# Substitutions in a minibinder against a RimP N-terminal domain-containing protein

Target, the ribosome maturation factor RimP N-terminal domain-containing protein from Mycoplasmatota: MNWENLLKKEFGEIILETKKINENGMIILDVKINSHDSKIVEKYTYLINNFIDRKVNTNLDFDYLSVSSAGLKIDYKIDELDKLINEYVEIYLNKSLNKKDLFIGQLLQNEENSILLKWNDKGQFKKQVITKDLISKIKKHIKI

Starting design, a 64-residue minibinder: MTEEEQEIVSRLRRILQILILEAQREVARSGSREAREALAHLKELLAQIPAMAQGVVPRRRRRR

Structure prediction before any mutation:
Amino acid sequence: MNWENLLKKEFGEIILETKKINENGMIILDVKINSHDSKIVEKYTYLINNFIDRKVNTNLDFDYLSVSSAGLKIDYKIDELDKLINEYVEIYLNKSLNKKDLFIGQLLQNEENSILLKWNDKGQFKKQVITKDLISKIKKHIKI
Amino acid sequence: MTEEEQEIVSRLRRILQILILEAQREVARSGSREAREALAHLKELLAQIPAMAQGVVPRRRRRR
């Protein structure tokens, strides 16, 4: 049965990817949806499960339904910095600035050729201007 | 956590949730202390793993 087509037809674009996977002999219908909100993921877990129950008389081609968010966007490009204003970011440098090649802090401003970052230097908050030509990589800072 | 690390955590959480569901079925079937202790251990393991938005549901089985 083509579950991806059925789920996309019923639930639309929130369905990002659907595939069957084998985990230790257990066949799982793995559905990734376009939401990071746990209440929405829970809601769609129940909605999708109910849809499968209504559609399936004798279909036993998987043992478990798994519904999960797609991964969080972590890697950002220079032209996406406006999306990160006031967020915590990791700014990697291609050349050291003040003996540091990585700054982690809150993005305060995104200017044409530079950014302004508030970061914690050994318990003291400092503001650092970083020119964009020094930036090699940008990540959203996700605290575990 | 990197996008690759998120995928690994997601897979681990999925596997543990399935094992918990199987342990719950075994507790319901047998009622054994051994099954209850296994269930509690699996729940403790899952609690130690970073939370992610994920739901896992068994298919209905009436003859197993």

The binder's first helix lies across a target sheet bearing E23, M26, I28, D30, K32 and Y64. A short binder strand pairs with the sheet's edge around target L65 and V67, leading into an arginine tail near target D63. All structures and outcomes here are computed predictions, not experimental measurements. Each variant is built on and compared with the reference, the best design so far.

## I18V

I18V comes out behind in the prediction. Valine touches the same target residues as isoleucine (M26, I28 and Y64) but, being a carbon shorter, probably fills this hydrophobic patch less well. Binder R11 also stops packing against target E23.

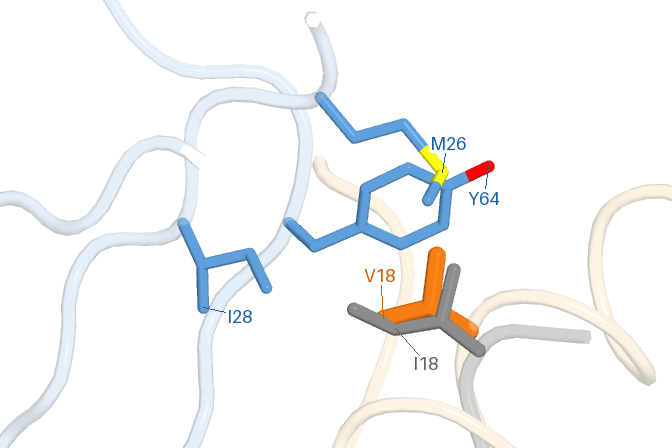
I18V beside target M26, I28 and Y64, with the old side chain gray, the new one orange and target residues blue. Only one of the repeated predictions is pictured each time, with dashes for its possible hydrogen bonds; some don't hold up in repeat predictions, and the text doesn't count them.

## P50S and R59E

Together, P50S and R59E fall far behind, and the model cannot place the binder reliably. Binder P50 has no lasting target contact, whereas R59 lies against target F62 and D63. Glutamate may be repelled by D63, though losing the proline could also matter.

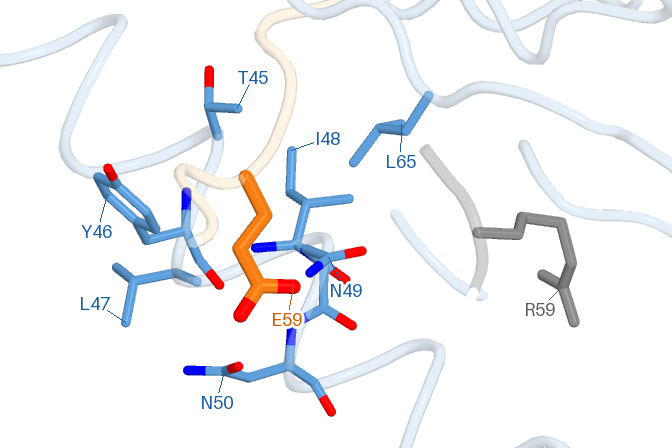
R59E laid onto the earlier pose, near target Y46, N49 and L65.

## E7Y, P50I and A53P

The prediction puts E7Y, P50I and A53P far behind, with no dependable pose. Tyrosine cannot keep E7's salt bridge to target K32. Proline lacks an amide hydrogen and may disrupt the backbone pairing of binder A53 with target S69. The individual effects are unresolved.

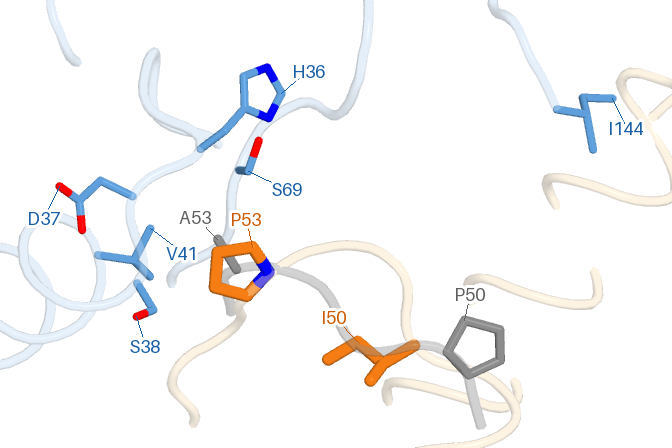
A53P and P50I with target S38, V41 and S69.

## Q54H

Q54H leaves the design behind the reference. Glutamine rests on target S68, while histidine only grazes target V41. Binder E7 and I15 also lose their contacts with target K32 and E23, suggesting that the ring disturbs how the helix sits.

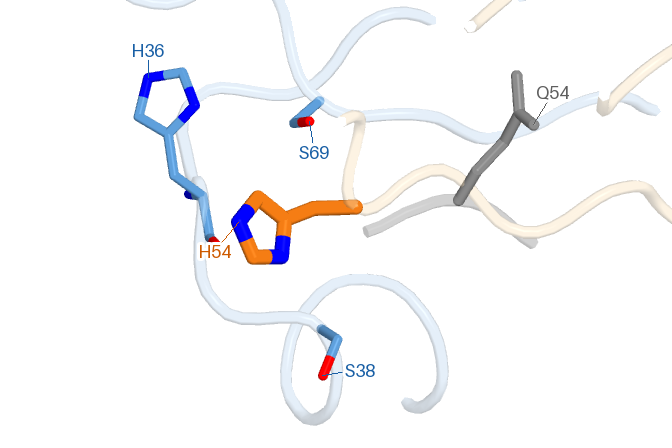
Q54H near target H36, S38 and S69, with the old binder laid onto the new pose.

## M1F

With M1F, the design comes out behind. Both side chains merely brush target I74 from the binder's N-terminus, so the contacts do not explain the loss.

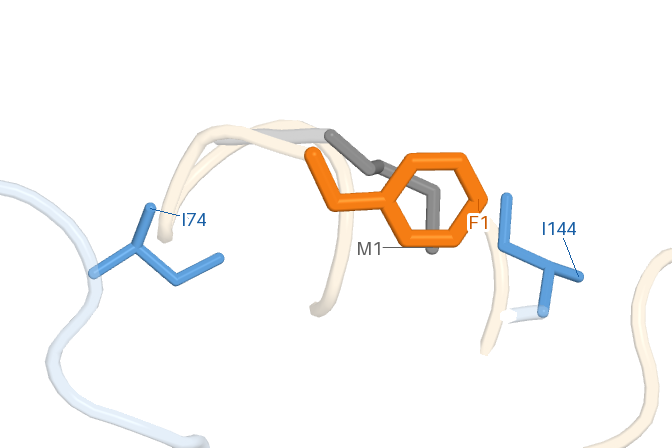
M1F with target I74 and I144.

## A53V, P58L and R59Q

A53V, P58L and R59Q come out ahead in the prediction, and this variant becomes the reference. The pose shifts, and the binder strand slips by one residue. L58 takes over the backbone pairing with target L65 from V57 and packs against target T45, Y46 and N49. Q59 leaves target F62 and D63 for Y64, where P58 used to lie.

V53 gives up alanine's contacts with target S38, V41 and S69, while binder Q54 now hydrogen-bonds to the backbone of target H36, S38 and S69. Leucine offers both a hydrophobic side chain and the amide hydrogen that proline lacks, a plausible advantage, although its effect is not isolated.

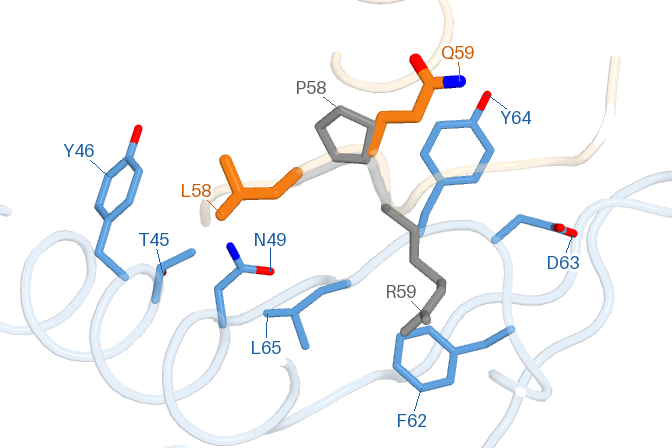
R59Q and P58L with target T45, Y46, N49, D63, Y64 and L65.

## E3Q and E7A

The pair E3Q and E7A ranks behind the new reference. Q3 removes a like-charge approach to target D75 but loses E3's hydrogen bonds to the backbone of target I74 and D75. A7 gives up the salt bridge with target K32. These losses may outweigh any relief from repulsion.

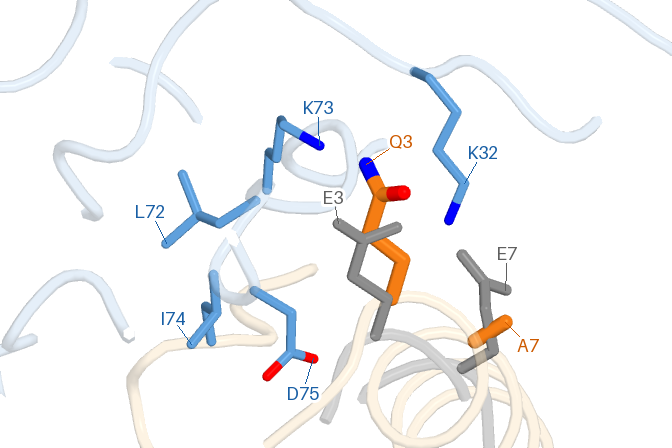
E3Q and E7A with target K32, I74 and D75.

## M52Y, Q54R and L58P

Combining M52Y, Q54R and L58P puts the design far behind, with its placement uncertain. The substitutions replace M52, which lies on target L72, and Q54, which bonds to target H36 and S38. They also remove the leucine from beside target T45 and Y46. Proline is tolerated at 58 in the starting design but probably suits the shifted strand poorly.

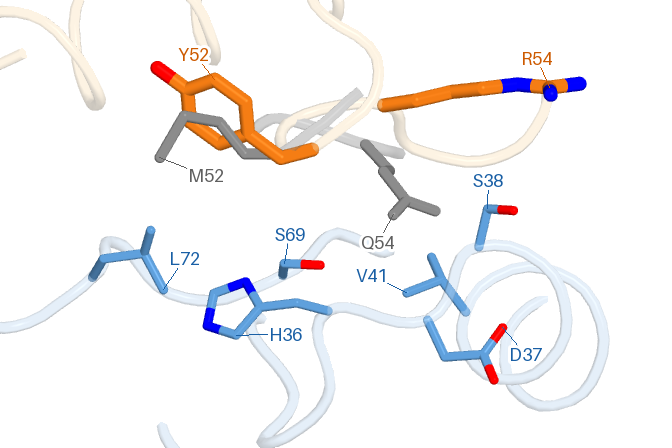
Q54R and M52Y with target H36, S38, S69 and L72.

## E7P and S10H

E7P with S10H comes out far behind. H10 reaches further than serine, packing on target K32 and hydrogen-bonding to the backbone of target S69. P7, however, loses the K32 salt bridge and may distort the helix, which the added contacts apparently cannot offset.

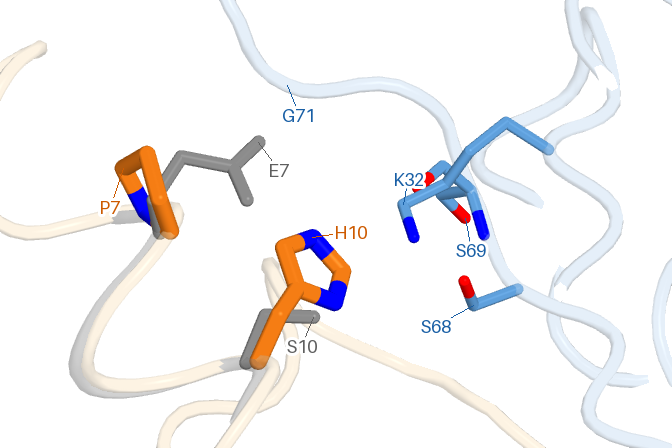
S10H and E7P with target K32, S68 and S69.

## M1L, E3R and Q59I

A variant carrying M1L, E3R and Q59I trails by a wide margin. L1 grazes target I74 as methionine does, and I59 stays on target Y64. R3 loses the backbone hydrogen bonds to target I74 and D75, and binder L21 comes off Y64. Either loss could contribute.

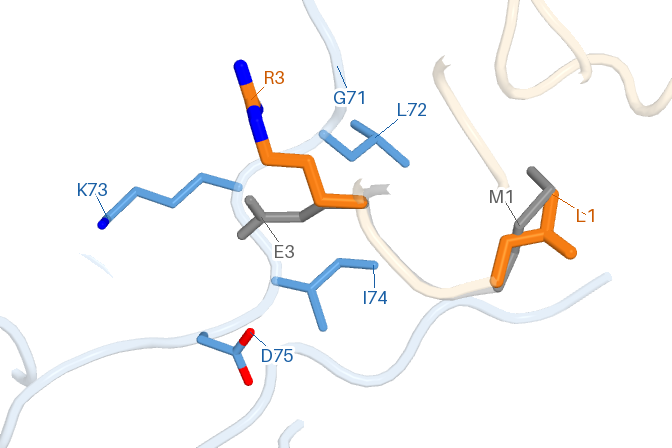
E3R and M1L with target G71, L72, I74 and D75.

## S10K, R13N and R14H

S10K, R13N and R14H land far behind in the prediction. H14 still packs on target I28 and S66 but loses arginine's salt bridges to target E23 and D30. K10 bonds to the backbone of target S69 while bringing positive charge close to target K32, and N13 loses a marginal contact. Poorer charge matching is a likely cause.

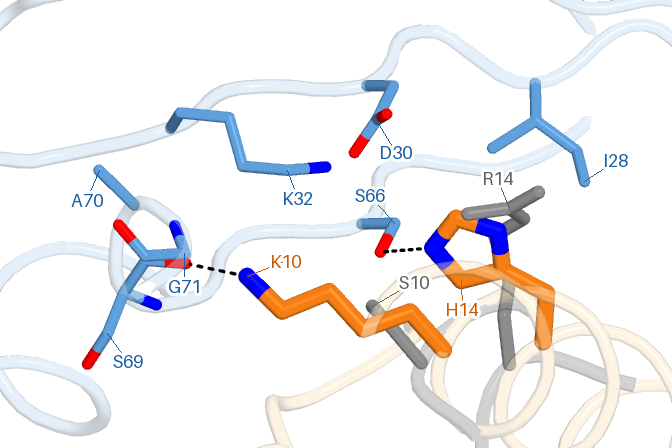
R14H and S10K with target I28, D30, K32, S66 and S69.

## L58Q and R60W

With L58Q and R60W, the design drops far behind and has no reliable pose. Q58 puts a polar group where leucine meets target T45 and Y46. Binder R60 hydrogen-bonds to target N49 and forms a salt bridge with target D53, a role for which bulky, uncharged tryptophan seems ill suited.

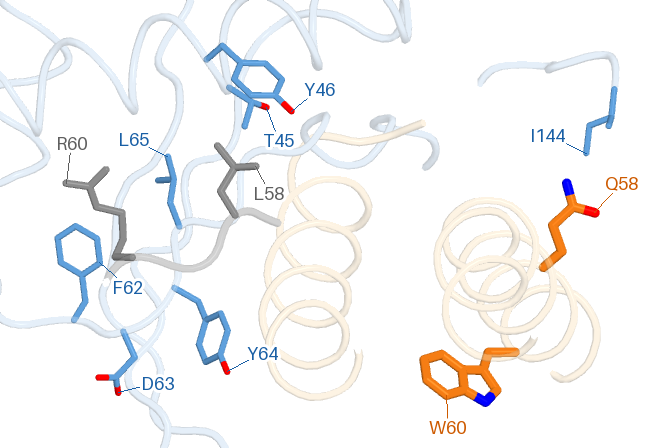
R60W and L58Q laid onto the earlier pose, with target T45, Y46, F62, D63 and L65.

## Q59R

Q59R comes out ahead and is carried forward, restoring the starting residue within the shifted strand. Both side chains pack on target Y64, so the contacts do not explain the gain. Arginine may suit the aromatic ring or the nearby negative charge of target D63, though no salt bridge appears.

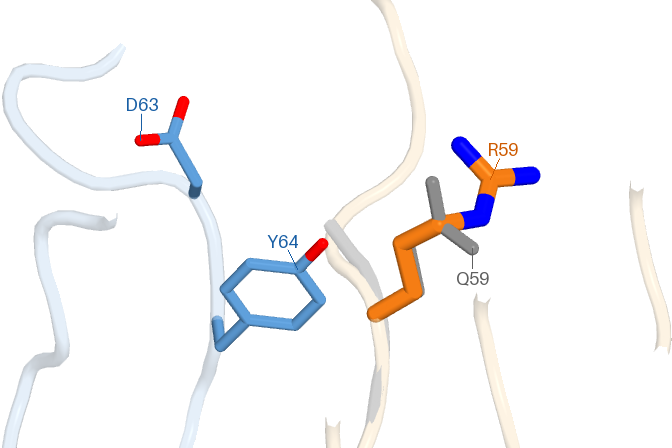
Q59R with target D63 and Y64.

## M52D and R60K

The prediction places M52D and R60K ahead, making this the reference. Binder M52 by now only brushes target L72, and aspartate makes no lasting contact. K60 keeps arginine's hydrogen bond to target N49, salt bridge to target D53 and backbone pairing with target D63. A like-charge approach between binder R14 and target K32 also disappears, which may help, but neither substitution can be credited alone.

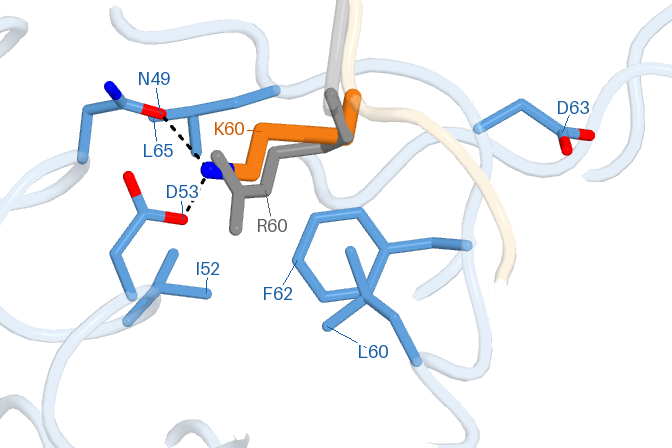
R60K with target N49, D53, L60, F62 and D63.

## E3I, Q6D and E7P

E3I, Q6D and E7P together come out behind. All three positions lose their target contacts: E3 with K73, Q6 with L72 and E7 with K32. The start of the helix appears to lose its hold, possibly compounded by the proline.

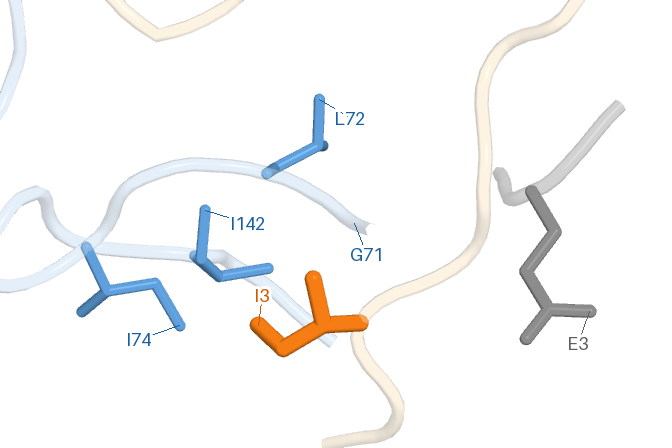
E3I near target G71, L72 and I74, with the old binder laid onto the new pose.

## Q6S and K60M

Q6S and K60M leave the design far behind. The shorter S6 loses the hydrogen bond to the backbone of target L72. M60 keeps much of lysine's packing and its backbone pairing but loses the polar bonds to target N49 and D53. This suggests that packing alone is insufficient here, though Q6S may share responsibility.

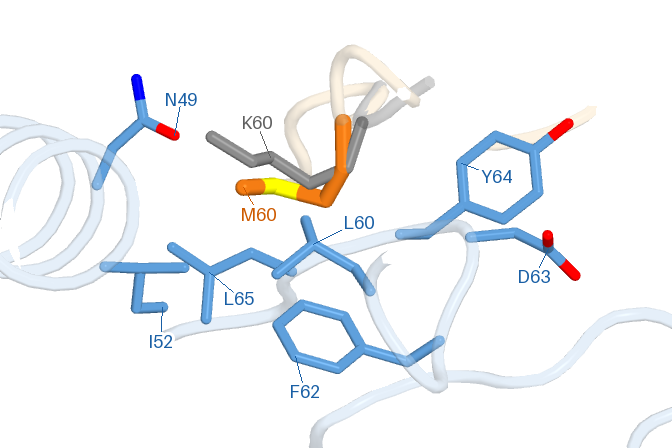
K60M with target N49, I52, L60, F62, D63 and L65.

## The resulting design

The best design overall is the M52D and R60K variant, which also retains A53V and P58L: MTEEEQEIVSRLRRILQILILEAQREVARSGSREAREALAHLKELLAQIPADVQGVVLRKRRRR

It comes out far ahead of the starting design, and its interface is predicted with confidence.

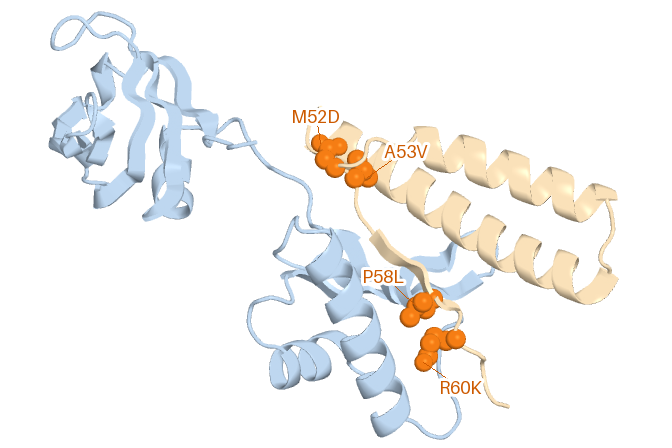
The final complex, with the target pale blue, the binder pale orange and side chains that differ from the start as orange spheres.

## What this target favors in a binder

Along the binder helix, the predictions favor isoleucine over valine at 18, against target M26, I28 and Y64. Around it, they favor matched charges, with E7 facing target K32, and R11 and R14 facing the acidic patch of target E23 and D30. Binder Q6 reaches the backbone of target L72, while L21 and E22 engage target Y64.

Along the strand, they favor backbone pairing from binder positions 54, 56, 58 and 60 to target S69, V67, L65 and D63. The preferred side chains are glutamine at 54, leucine at 58 against target T45 and Y46, arginine at 59 on target Y64, and a long, positively charged residue at 60 for target N49 and D53.

The predictions argue against proline in the first helix or at backbone-pairing positions, uncharged residues at 7, 14 or 60, and a shorter side chain at 6. Only I18V, Q54H, M1F and Q59R are tested singly, so the other preferences are inferred from contacts and combined substitutions.